Designing a nanobody against TusD, one replacement at a time

The target is TusD, a bacterial sulfurtransferase complex subunit, and the binder is a nanobody; residues in both are numbered sequentially along the chains shown here.

Target sequence: MRLTILVQCPPQAYSDSLNALNFSAAALKRGHSIDKVFFYGDGVYTAGAQTAAAQDDKSVSELWQNFIEENSIDALVCISSATQRGIIDDERFSRTNTNNMTCLPCYRIAGLGELIDAYQQGHRLIQFH

Starting nanobody: DVQLVESGGGLVQPGGSLRLSCAASGRTFRYYTFGWFRQAPGKEREFVVAIAFSGKTDDAVSLEGRFTISRDNAKNTVYLQINSLRPEDTAVYYCASSRGGISTSRPDPDGYAYWGQGTLVTVSS

Computed backbone of the complex, before any changes:
């Protein structure tokens, strides 16, 4: 089964975000495929470099980063949600000198078109709030 | 930030083989997916194959079995091995890259932030 995972919950909502991560990891172990993980709303903070470094112990953001890197997950960050929250990537906004949060390099910023395409391709969409 | 330089193109006979290289410089090679595209004269760019940072690949179904991508992270280089060349394979071959993993979105050229200049492959008829 081909899955696309939608994550709206922020990394500070540990239980909800960890549930999404654990579901994703279990799906891979059971032989399903994860095509995309799409972070939107407050979920975009999961991809922020300052969020990943904000705690002394392993954060949910760090666990997501490890999962994405280990499995070559196509991890997307909603462009409108990211813009509203000051999350940028160097590839699109390299000339900014603001105090914006830099998107971790294993993520890419993308629009809702990617999600619509996944739906039209018949992916199973699983949403976590 | 990322610069891509293709090499290895040239004139080959039908049935021959060719190995293209894409040297990447700049940002961390580790987190990037690389794709190969090609463009024949008068046609739009066509997806050939992509490789993610884990080595996971995705290739165009119509080119099945003749095009093999690989990456050498120590040399920051991606390769395209082309076997059983045909006149229809004549095109400029482009290396492209962006961060992120591999998915059904990777055939879309709009998803790639960085592009090389291309290297010409000509298969004599």
């Amino acid at each position: 089964m081909r899955l696309t995972i939608l994550v709206q919950c922020p990394p500070q909502a540990y239980s909800d975000s960890l549930n999404a991560l654990n579901f994703s990891a279990a799906a891979l172990k059971r032989g399903h495929s994860i095509d995309k993980v799409f972070f939107y709303g407050d979920g975009v903070y999961t991809a922020g470099a300052q969020t990943a470094a904000a705690q002394d112990d392993k954060s949910v953001s760090e666990l997501w980063q490890n999962f994405i890197e280990e499995n070559s997950i196509d991890a997307l960050v909603c462009i409108s949600s990211a813009t509203q929250r000051g999350i940028i990537d160097d590839e699109r906004f390299s000339r900014t000198n603001t105090n914006n949060m830099t998107c971790l390099p294993c993520y890419r910023i993308a629009g809702l078109g990617e999600l619509i395409d996944a739906y039209q391709q018949g992916h199973r969409l699983i949403q976590f709030h | 930030d990322v610069q891509l330089v293709e090499s290895g193109g040239g004139l080959v006979q039908p049935g021959g083989s060719l190995r293209l290289s894409c040297a990447a410089s700049g940002r961390t090679f580790r987190y990037y997916t690389f794709g190969w595209f090609r463009q024949a004269p008068g046609k739009e760019r066509e997806f050939v194959v992509a490789i993610a940072f884990s080595g996971k690949t995705d290739d165009a179904v119509s080119l099945e079995g003749r095009f093999t991508i690989s990456r050498d992270n120590a040399k920051n280089t991606v390769y395209l091995q082309i076997n059983s060349l045909r006149p229809e394979d004549t095109a400029v071959y482009y290396c492209a890259s962006s961060r992120g993993g591999i998915s059904t979105s990777r055939p879309d050229p709009d998803g790639y932030a960085y592009w090389g200049q291309g290297t010409l492959v000509t298969v004599s008829s």

Everything said here about structure and binding is a structure prediction model's reasonable guess, not a laboratory measurement.

The first design makes the replacement Y31F in CDR1. In the starting nanobody, Y31 rests against the target's E69, P105 and C106. The new design is a poorer predicted binder, and the starting nanobody remains the incumbent. The model no longer settles on a confident way for F31 to meet the target. Only a hydroxyl has gone, and the starting contacts show no hydrogen bond from it, so they don't explain the loss; perhaps its polarity helps beside acidic E69.

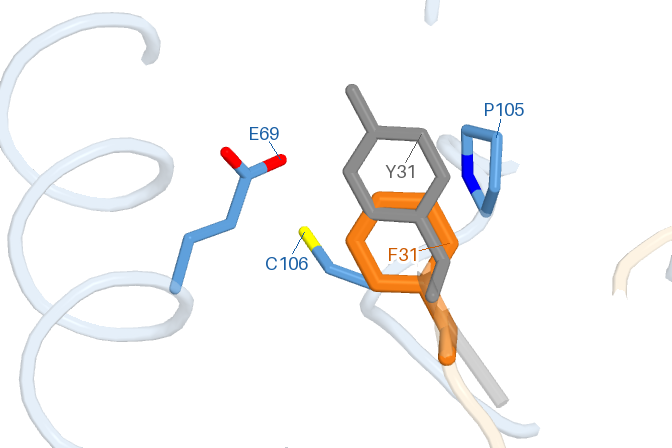
Close-up of Y31F, with the old side chain in gray, the new one in orange and target residues E69, P105 and C106 in blue. Throughout, dashed lines are the polar contacts of just the one model drawn; the discussion ignores those that don't recur across predictions.

Next comes A52K, in CDR2. A52 is a small residue that makes only slight contact with the target's S72. This design underperforms the incumbent in silico, which therefore stays in place. K52 has no confidently placed contacts. A long, charged side chain may simply be too much for a spot held by a small, nonpolar one.

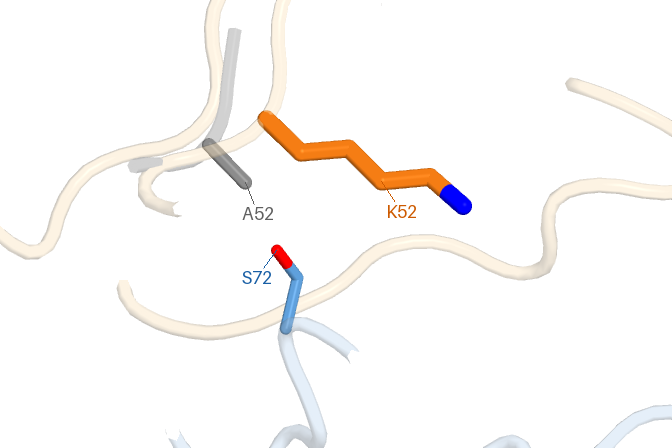
Close-up of A52K near target residue S72.

The replacement S103R changes CDR3. S103 nestles against D35, K36 and D74 of the target and hydrogen-bonds to D74. With arginine there, binding is predicted to weaken, and the incumbent is kept. The binding pose becomes uncertain. Arginine's charge could suit the two aspartates, but its bulk, or its repulsion from K36, may outweigh that.

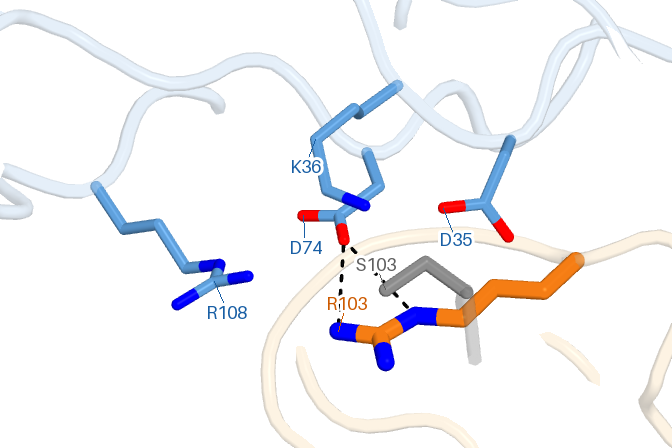
Close-up of S103R with target residues D35, K36, D74 and R108.

Another CDR3 replacement, G100T, puts a side chain where the incumbent has none. G100 lightly brushes the target's D74 and C106. The modelled interface deteriorates sharply, so the change is not carried forward. No reliable pose emerges for T100, and a likely reason is that the added bulk crowds a tight spot.

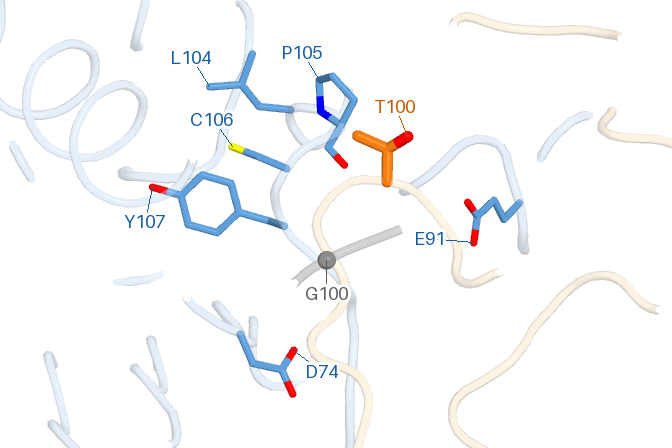
Close-up of G100T, laid onto the earlier design's pose, with target residues D74, E91, L104, P105, C106 and Y107.

D58L swaps an acidic residue for a nonpolar one at the edge of CDR2. D58 has no lasting contact with the target. The design far outperforms the incumbent in silico and takes its place. L58 doesn't make a lasting contact either; elsewhere, the binder's K56 now lies against S72 and its A113 against E91. These small gains don't explain so large an effect. One possibility is that shedding a negative charge suits a binder facing a target surface rich in acidic residues.

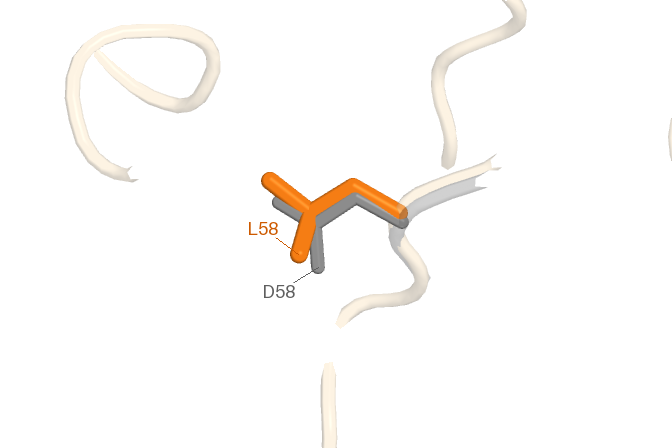
Close-up of D58L, where no target residue is close enough to be drawn.

The next design combines S98G and R106I, both in CDR3. S98 grazes the target's E91 and R108, while R106 forms a salt bridge with D74 but also sits near R108, which has the same charge. The pair is a far poorer predicted binder, and the D58L design remains the incumbent. Neither G98 nor I106 keeps a lasting contact. The binder's R99 also shifts, losing its hydrogen bond to the backbone of C103 and its packing against D89 and Y107. Nonpolar isoleucine may be a poor match for charged D74 and R108, but the two replacements can't be judged separately.

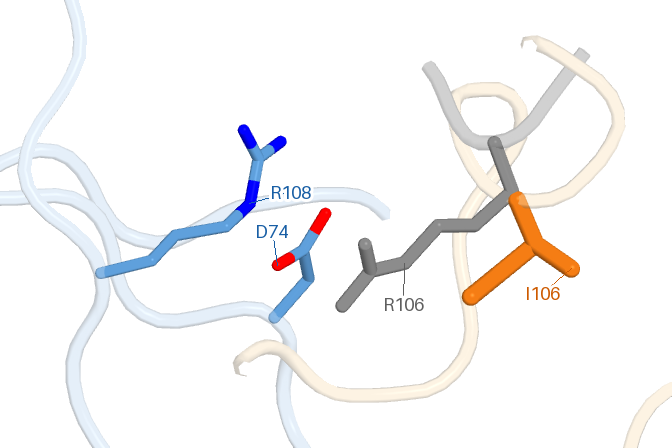
Close-up of R106I with target residues D74 and R108.

G101L returns to the glycines of CDR3. G101 touches S72, I73 and D74 of the target only lightly. Binding is predicted to weaken greatly, and the incumbent stands. The model can't place L101 with confidence. As glycine has no side chain, the leucine probably demands room that this close approach doesn't offer.

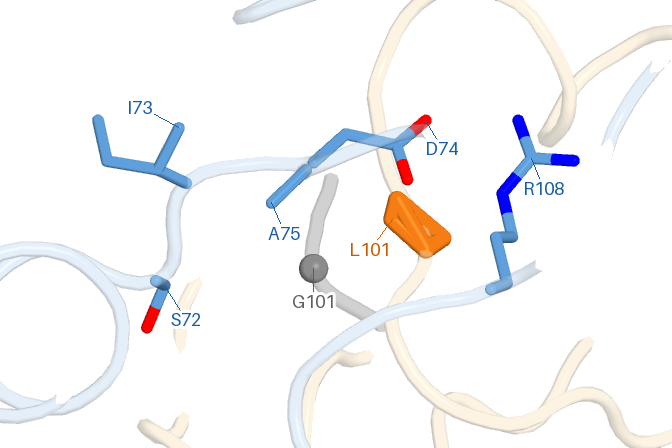
Close-up of G101L, laid onto the earlier design's pose, with target residues S72, I73, D74, A75 and R108.

In CDR1, Y32R replaces an aromatic residue with a positively charged one. Y32 hydrogen-bonds to the target's E91 and lies against it. The result is a much poorer predicted binder, and Y32 is retained. Confidence in the pose is lost. Opposite charge alone would seem to favor arginine beside E91, so the tyrosine's aromatic ring probably contributes something that charge doesn't replace.

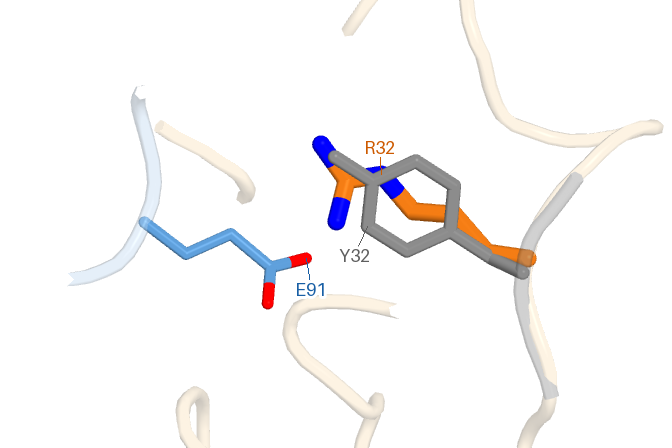
Close-up of Y32R, laid onto the earlier design's pose, with target residue E91.

R106H revisits the CDR3 position that bridges to D74 while sitting near R108. Here it is the only replacement. The modelled interface improves, and this design becomes the incumbent. H106 merely grazes D74, so the salt bridge is gone, yet R99 gains hydrogen bonds to the backbone of P105 and Y107, and S54 gains one from its own backbone to S72. Some packing of Y31 and R99 against acidic residues is lost. Histidine is smaller than arginine and usually carries less charge, which may ease the strain near R108.

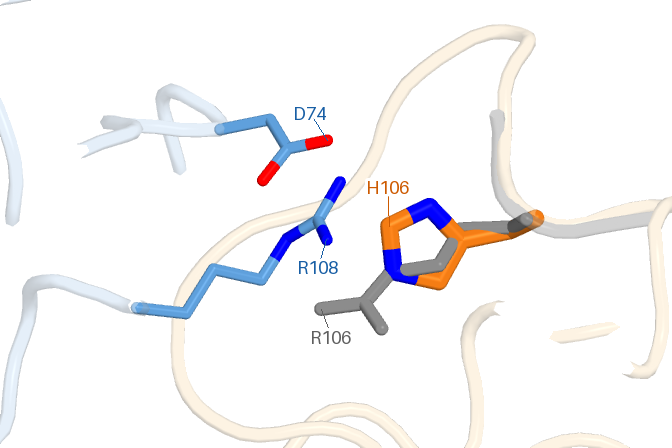
Close-up of R106H with target residues D74 and R108.

S54Y and S103K are tried together, one in CDR2 and one in CDR3. S54 hydrogen-bonds to the target's S72 through both its backbone and its side chain; S103 sits against D35, K36 and D74, with a hydrogen bond to D74. This design falls far short of the incumbent in silico and is dropped. Neither new residue has a dependable pose. Both are much larger than serine, so crowding is a fair guess, though the share owed to each is unknown.

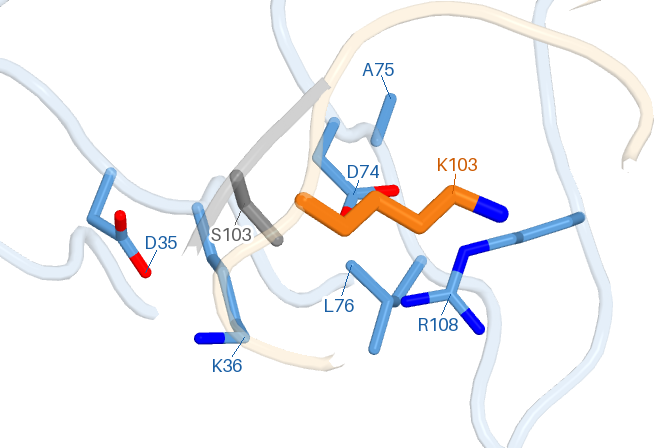
Close-up of S103K, laid onto the earlier design's pose, with target residues D35, K36, D74, A75, L76 and R108.

Another pair follows: S54N in CDR2 and S105R in CDR3. S54 makes the same two kinds of hydrogen bond to S72, and S105 hydrogen-bonds to K36 and E114 of the target. Together the replacements are predicted to strengthen binding, and the design becomes the incumbent. N54 keeps the bonds to S72 and adds one from its side chain to the backbone of E70. R105 forms a salt bridge with D74, although it also lies against like-charged R108. Y31 now hydrogen-bonds to E69. The added polar and charged contacts plausibly help, but the gain can't be assigned to either replacement.

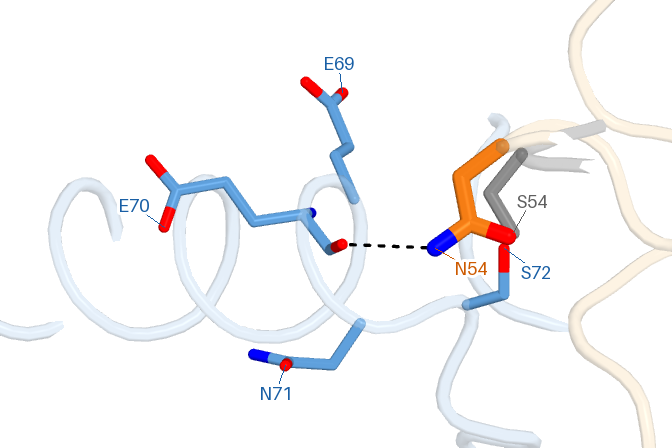
Close-up of S54N with target residues E69, E70, N71 and S72.

R99G removes a long, charged side chain from CDR3. R99 forms salt bridges with D89 and D90, hydrogen-bonds to the backbone of L104, P105 and Y107, and lies against P105 and R108. Without it the design is a far poorer predicted binder, and the incumbent keeps its place. The pose is no longer confident. Glycine has no side chain with which to make any of those contacts, which probably accounts for much of the drop.

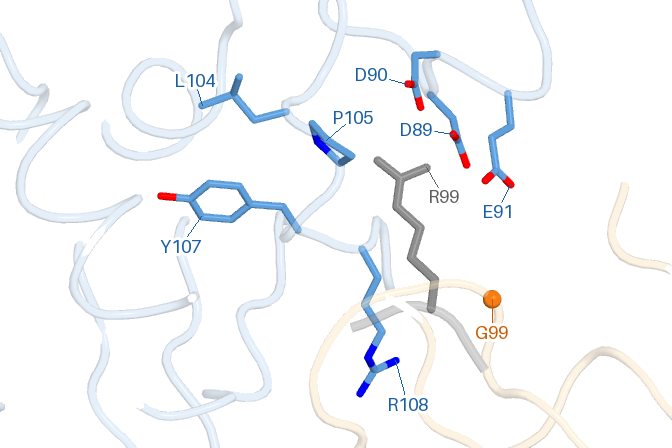
Close-up of R99G, laid onto the earlier design's pose, with target residues D89, D90, E91, L104, P105, Y107 and R108.

F53E exchanges an aromatic residue in CDR2 for an acidic one. F53 packs against the target's E69 and S72. The modelled interface deteriorates badly, and F53 stays. E53 finds no confident placement. A second negative charge near E69 is likely to be repelled, and the aromatic surface is lost as well.

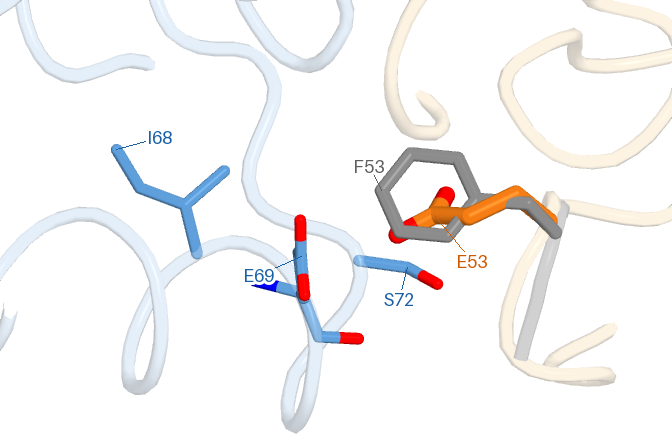
Close-up of F53E, laid onto the earlier design's pose, with target residues I68, E69 and S72.

Y31F appears again, now paired with G101R. In the incumbent, Y31 hydrogen-bonds to E69 and also rests against P105 and C106, while G101 pairs backbone to backbone with the target's I73. The double replacement underperforms by a wide margin in silico and is set aside. The model has no firm pose for either residue. Phenylalanine can't make the hydrogen bond to E69, and arginine adds great bulk at a glycine, but their effects can't be separated.

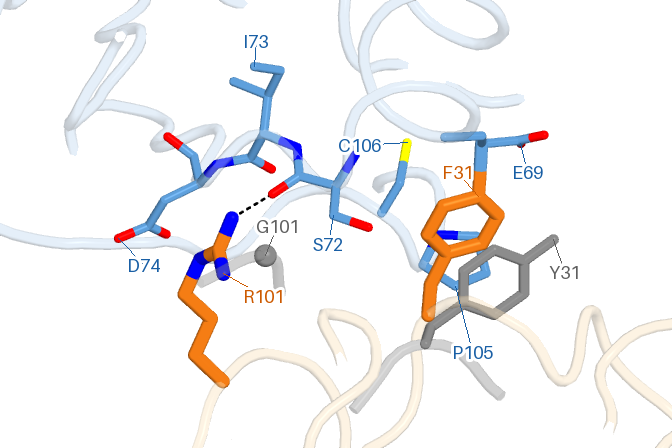
Close-up of Y31F and G101R with target residues E69, S72, I73, D74, P105 and C106.

The next design carries N54S and S103G. N54 hydrogen-bonds to S72 and to the backbone of E70; S103 hydrogen-bonds to D74 and also sits against D35. The pair is a poorer predicted binder, so the incumbent is unchanged. S54 holds on to S72 but loses the bond to E70, and G103 does little more than graze D35. Fewer polar contacts may explain the decline, without showing which replacement matters more.

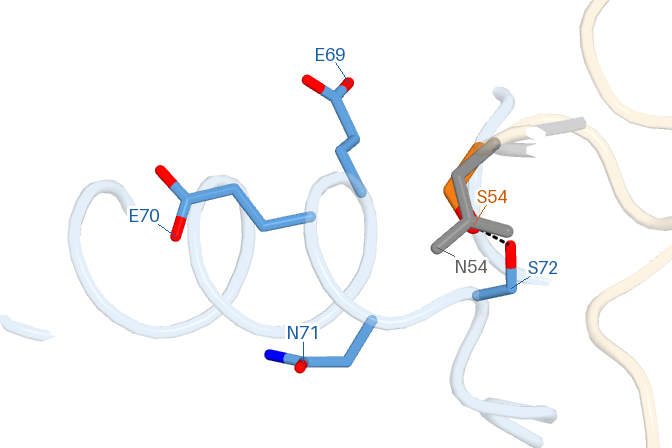
Close-up of N54S with target residues E69, E70, N71 and S72.

G101N tests a mid-sized polar side chain in CDR3, where G101 shares a backbone-to-backbone hydrogen bond with I73. Predicted binding weakens severely, and the glycine is kept. N101 can't be placed with confidence. Even this moderate side chain may be too large for the spot.

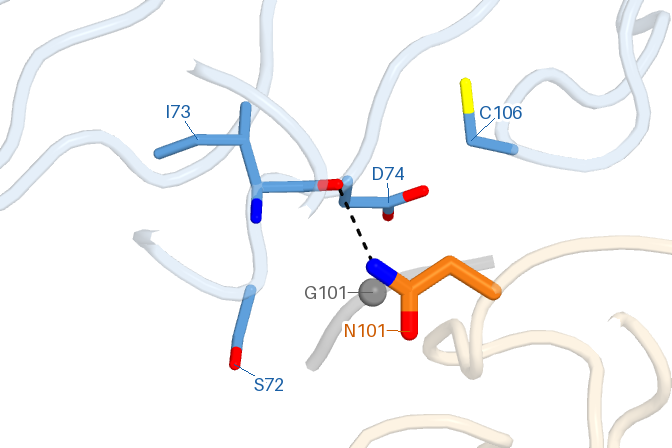
Close-up of G101N with target residues S72, I73, D74 and C106.

At the neighboring position, I102Q trades a nonpolar side chain for a polar one. I102 pairs with the target's S72 through backbone alone. The design is a far poorer predicted binder and isn't adopted. Its pose is uncertain. The listed contact doesn't involve the side chain, so it doesn't explain the result; perhaps the loop relies on a nonpolar residue here.

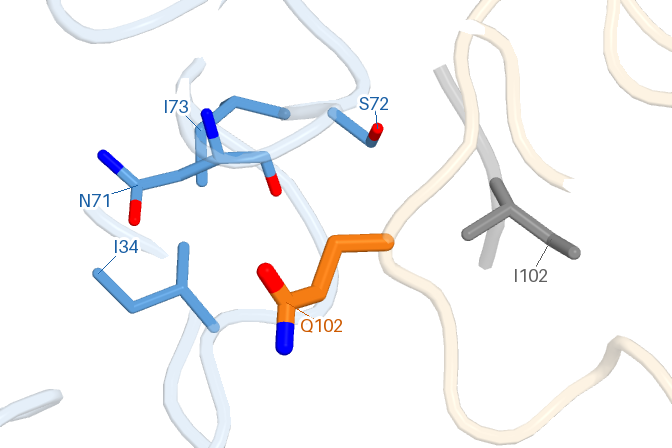
Close-up of I102Q with target residues I34, N71, S72 and I73.

R105Y and Y114H are paired in CDR3. R105 bridges to D74 and lies against R108, while Y114 only skims E91. Together they underperform the incumbent in silico, and neither is kept. Y105 moves to E114, H114 still skims E91, and R99 loses its salt bridge with D90 while gaining contacts at D89 and C103. Losing the positive charge opposite D74 may hurt, though Y114H could also play a part.

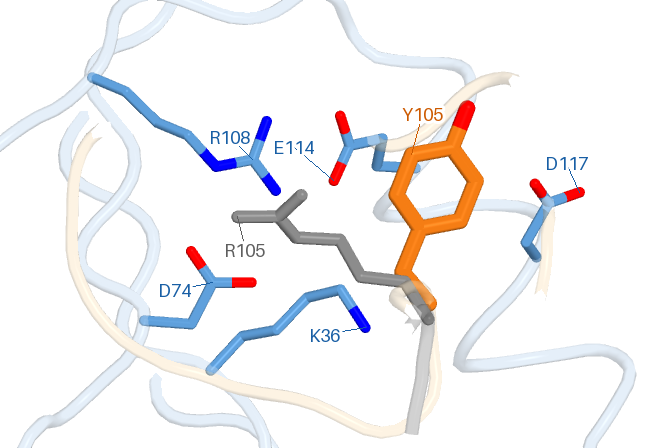
Close-up of R105Y with target residues K36, D74, R108, E114 and D117.

The best design overall is therefore the one carrying D58L, R106H, S54N and S105R, and it is a far better predicted binder than the starting nanobody.

Final nanobody: DVQLVESGGGLVQPGGSLRLSCAASGRTFRYYTFGWFRQAPGKEREFVVAIAFNGKTLDAVSLEGRFTISRDNAKNTVYLQINSLRPEDTAVYYCASSRGGISTRHPDPDGYAYWGQGTLVTVSS

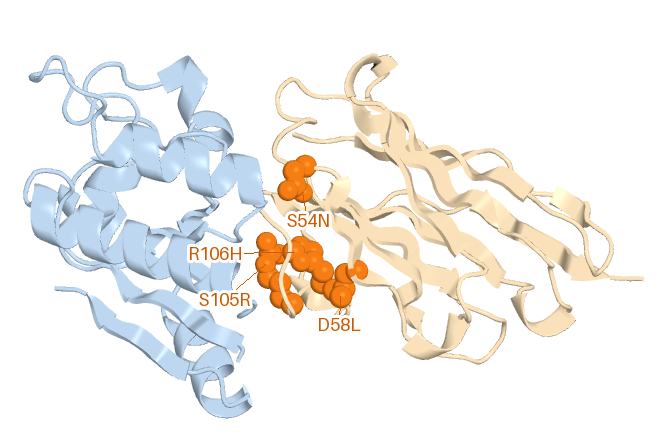
The whole final complex, with the target in pale blue, the binder in pale orange and the side chains that differ from the start shown as orange spheres.

What does TusD want from a binder? The predictions favor a long, positively charged residue at 99, reaching the target's D89 and D90 and the backbone of its 104 to 107 loop. They favor aromatic residues at 31, 32 and 53, near E69 and E91. Tyrosine looks preferable to phenylalanine at 31, arginine doesn't substitute for it at 32, and a negative charge is best avoided at 53.

The CDR3 stretch that runs along S72 and I73 calls for restraint. Glycine is favored at 100 and 101, where every larger residue tried does worse, and isoleucine is favored over glutamine at 102. Small, polar serine looks best at 103, though two of its three alternatives were tested alongside other changes. In CDR2, alanine is favored over lysine at 52.

Asparagine at 54 and arginine at 105 look useful for reaching E70, S72 and D74, but they arrived together, so their separate worth is unsettled. At 106, histidine is favored over arginine close to the target's R108; isoleucine looks unpromising, though it was tried only with S98G. The large predicted gain from leucine at 58 is a reminder that a position without direct contact can matter, even when the model doesn't show why.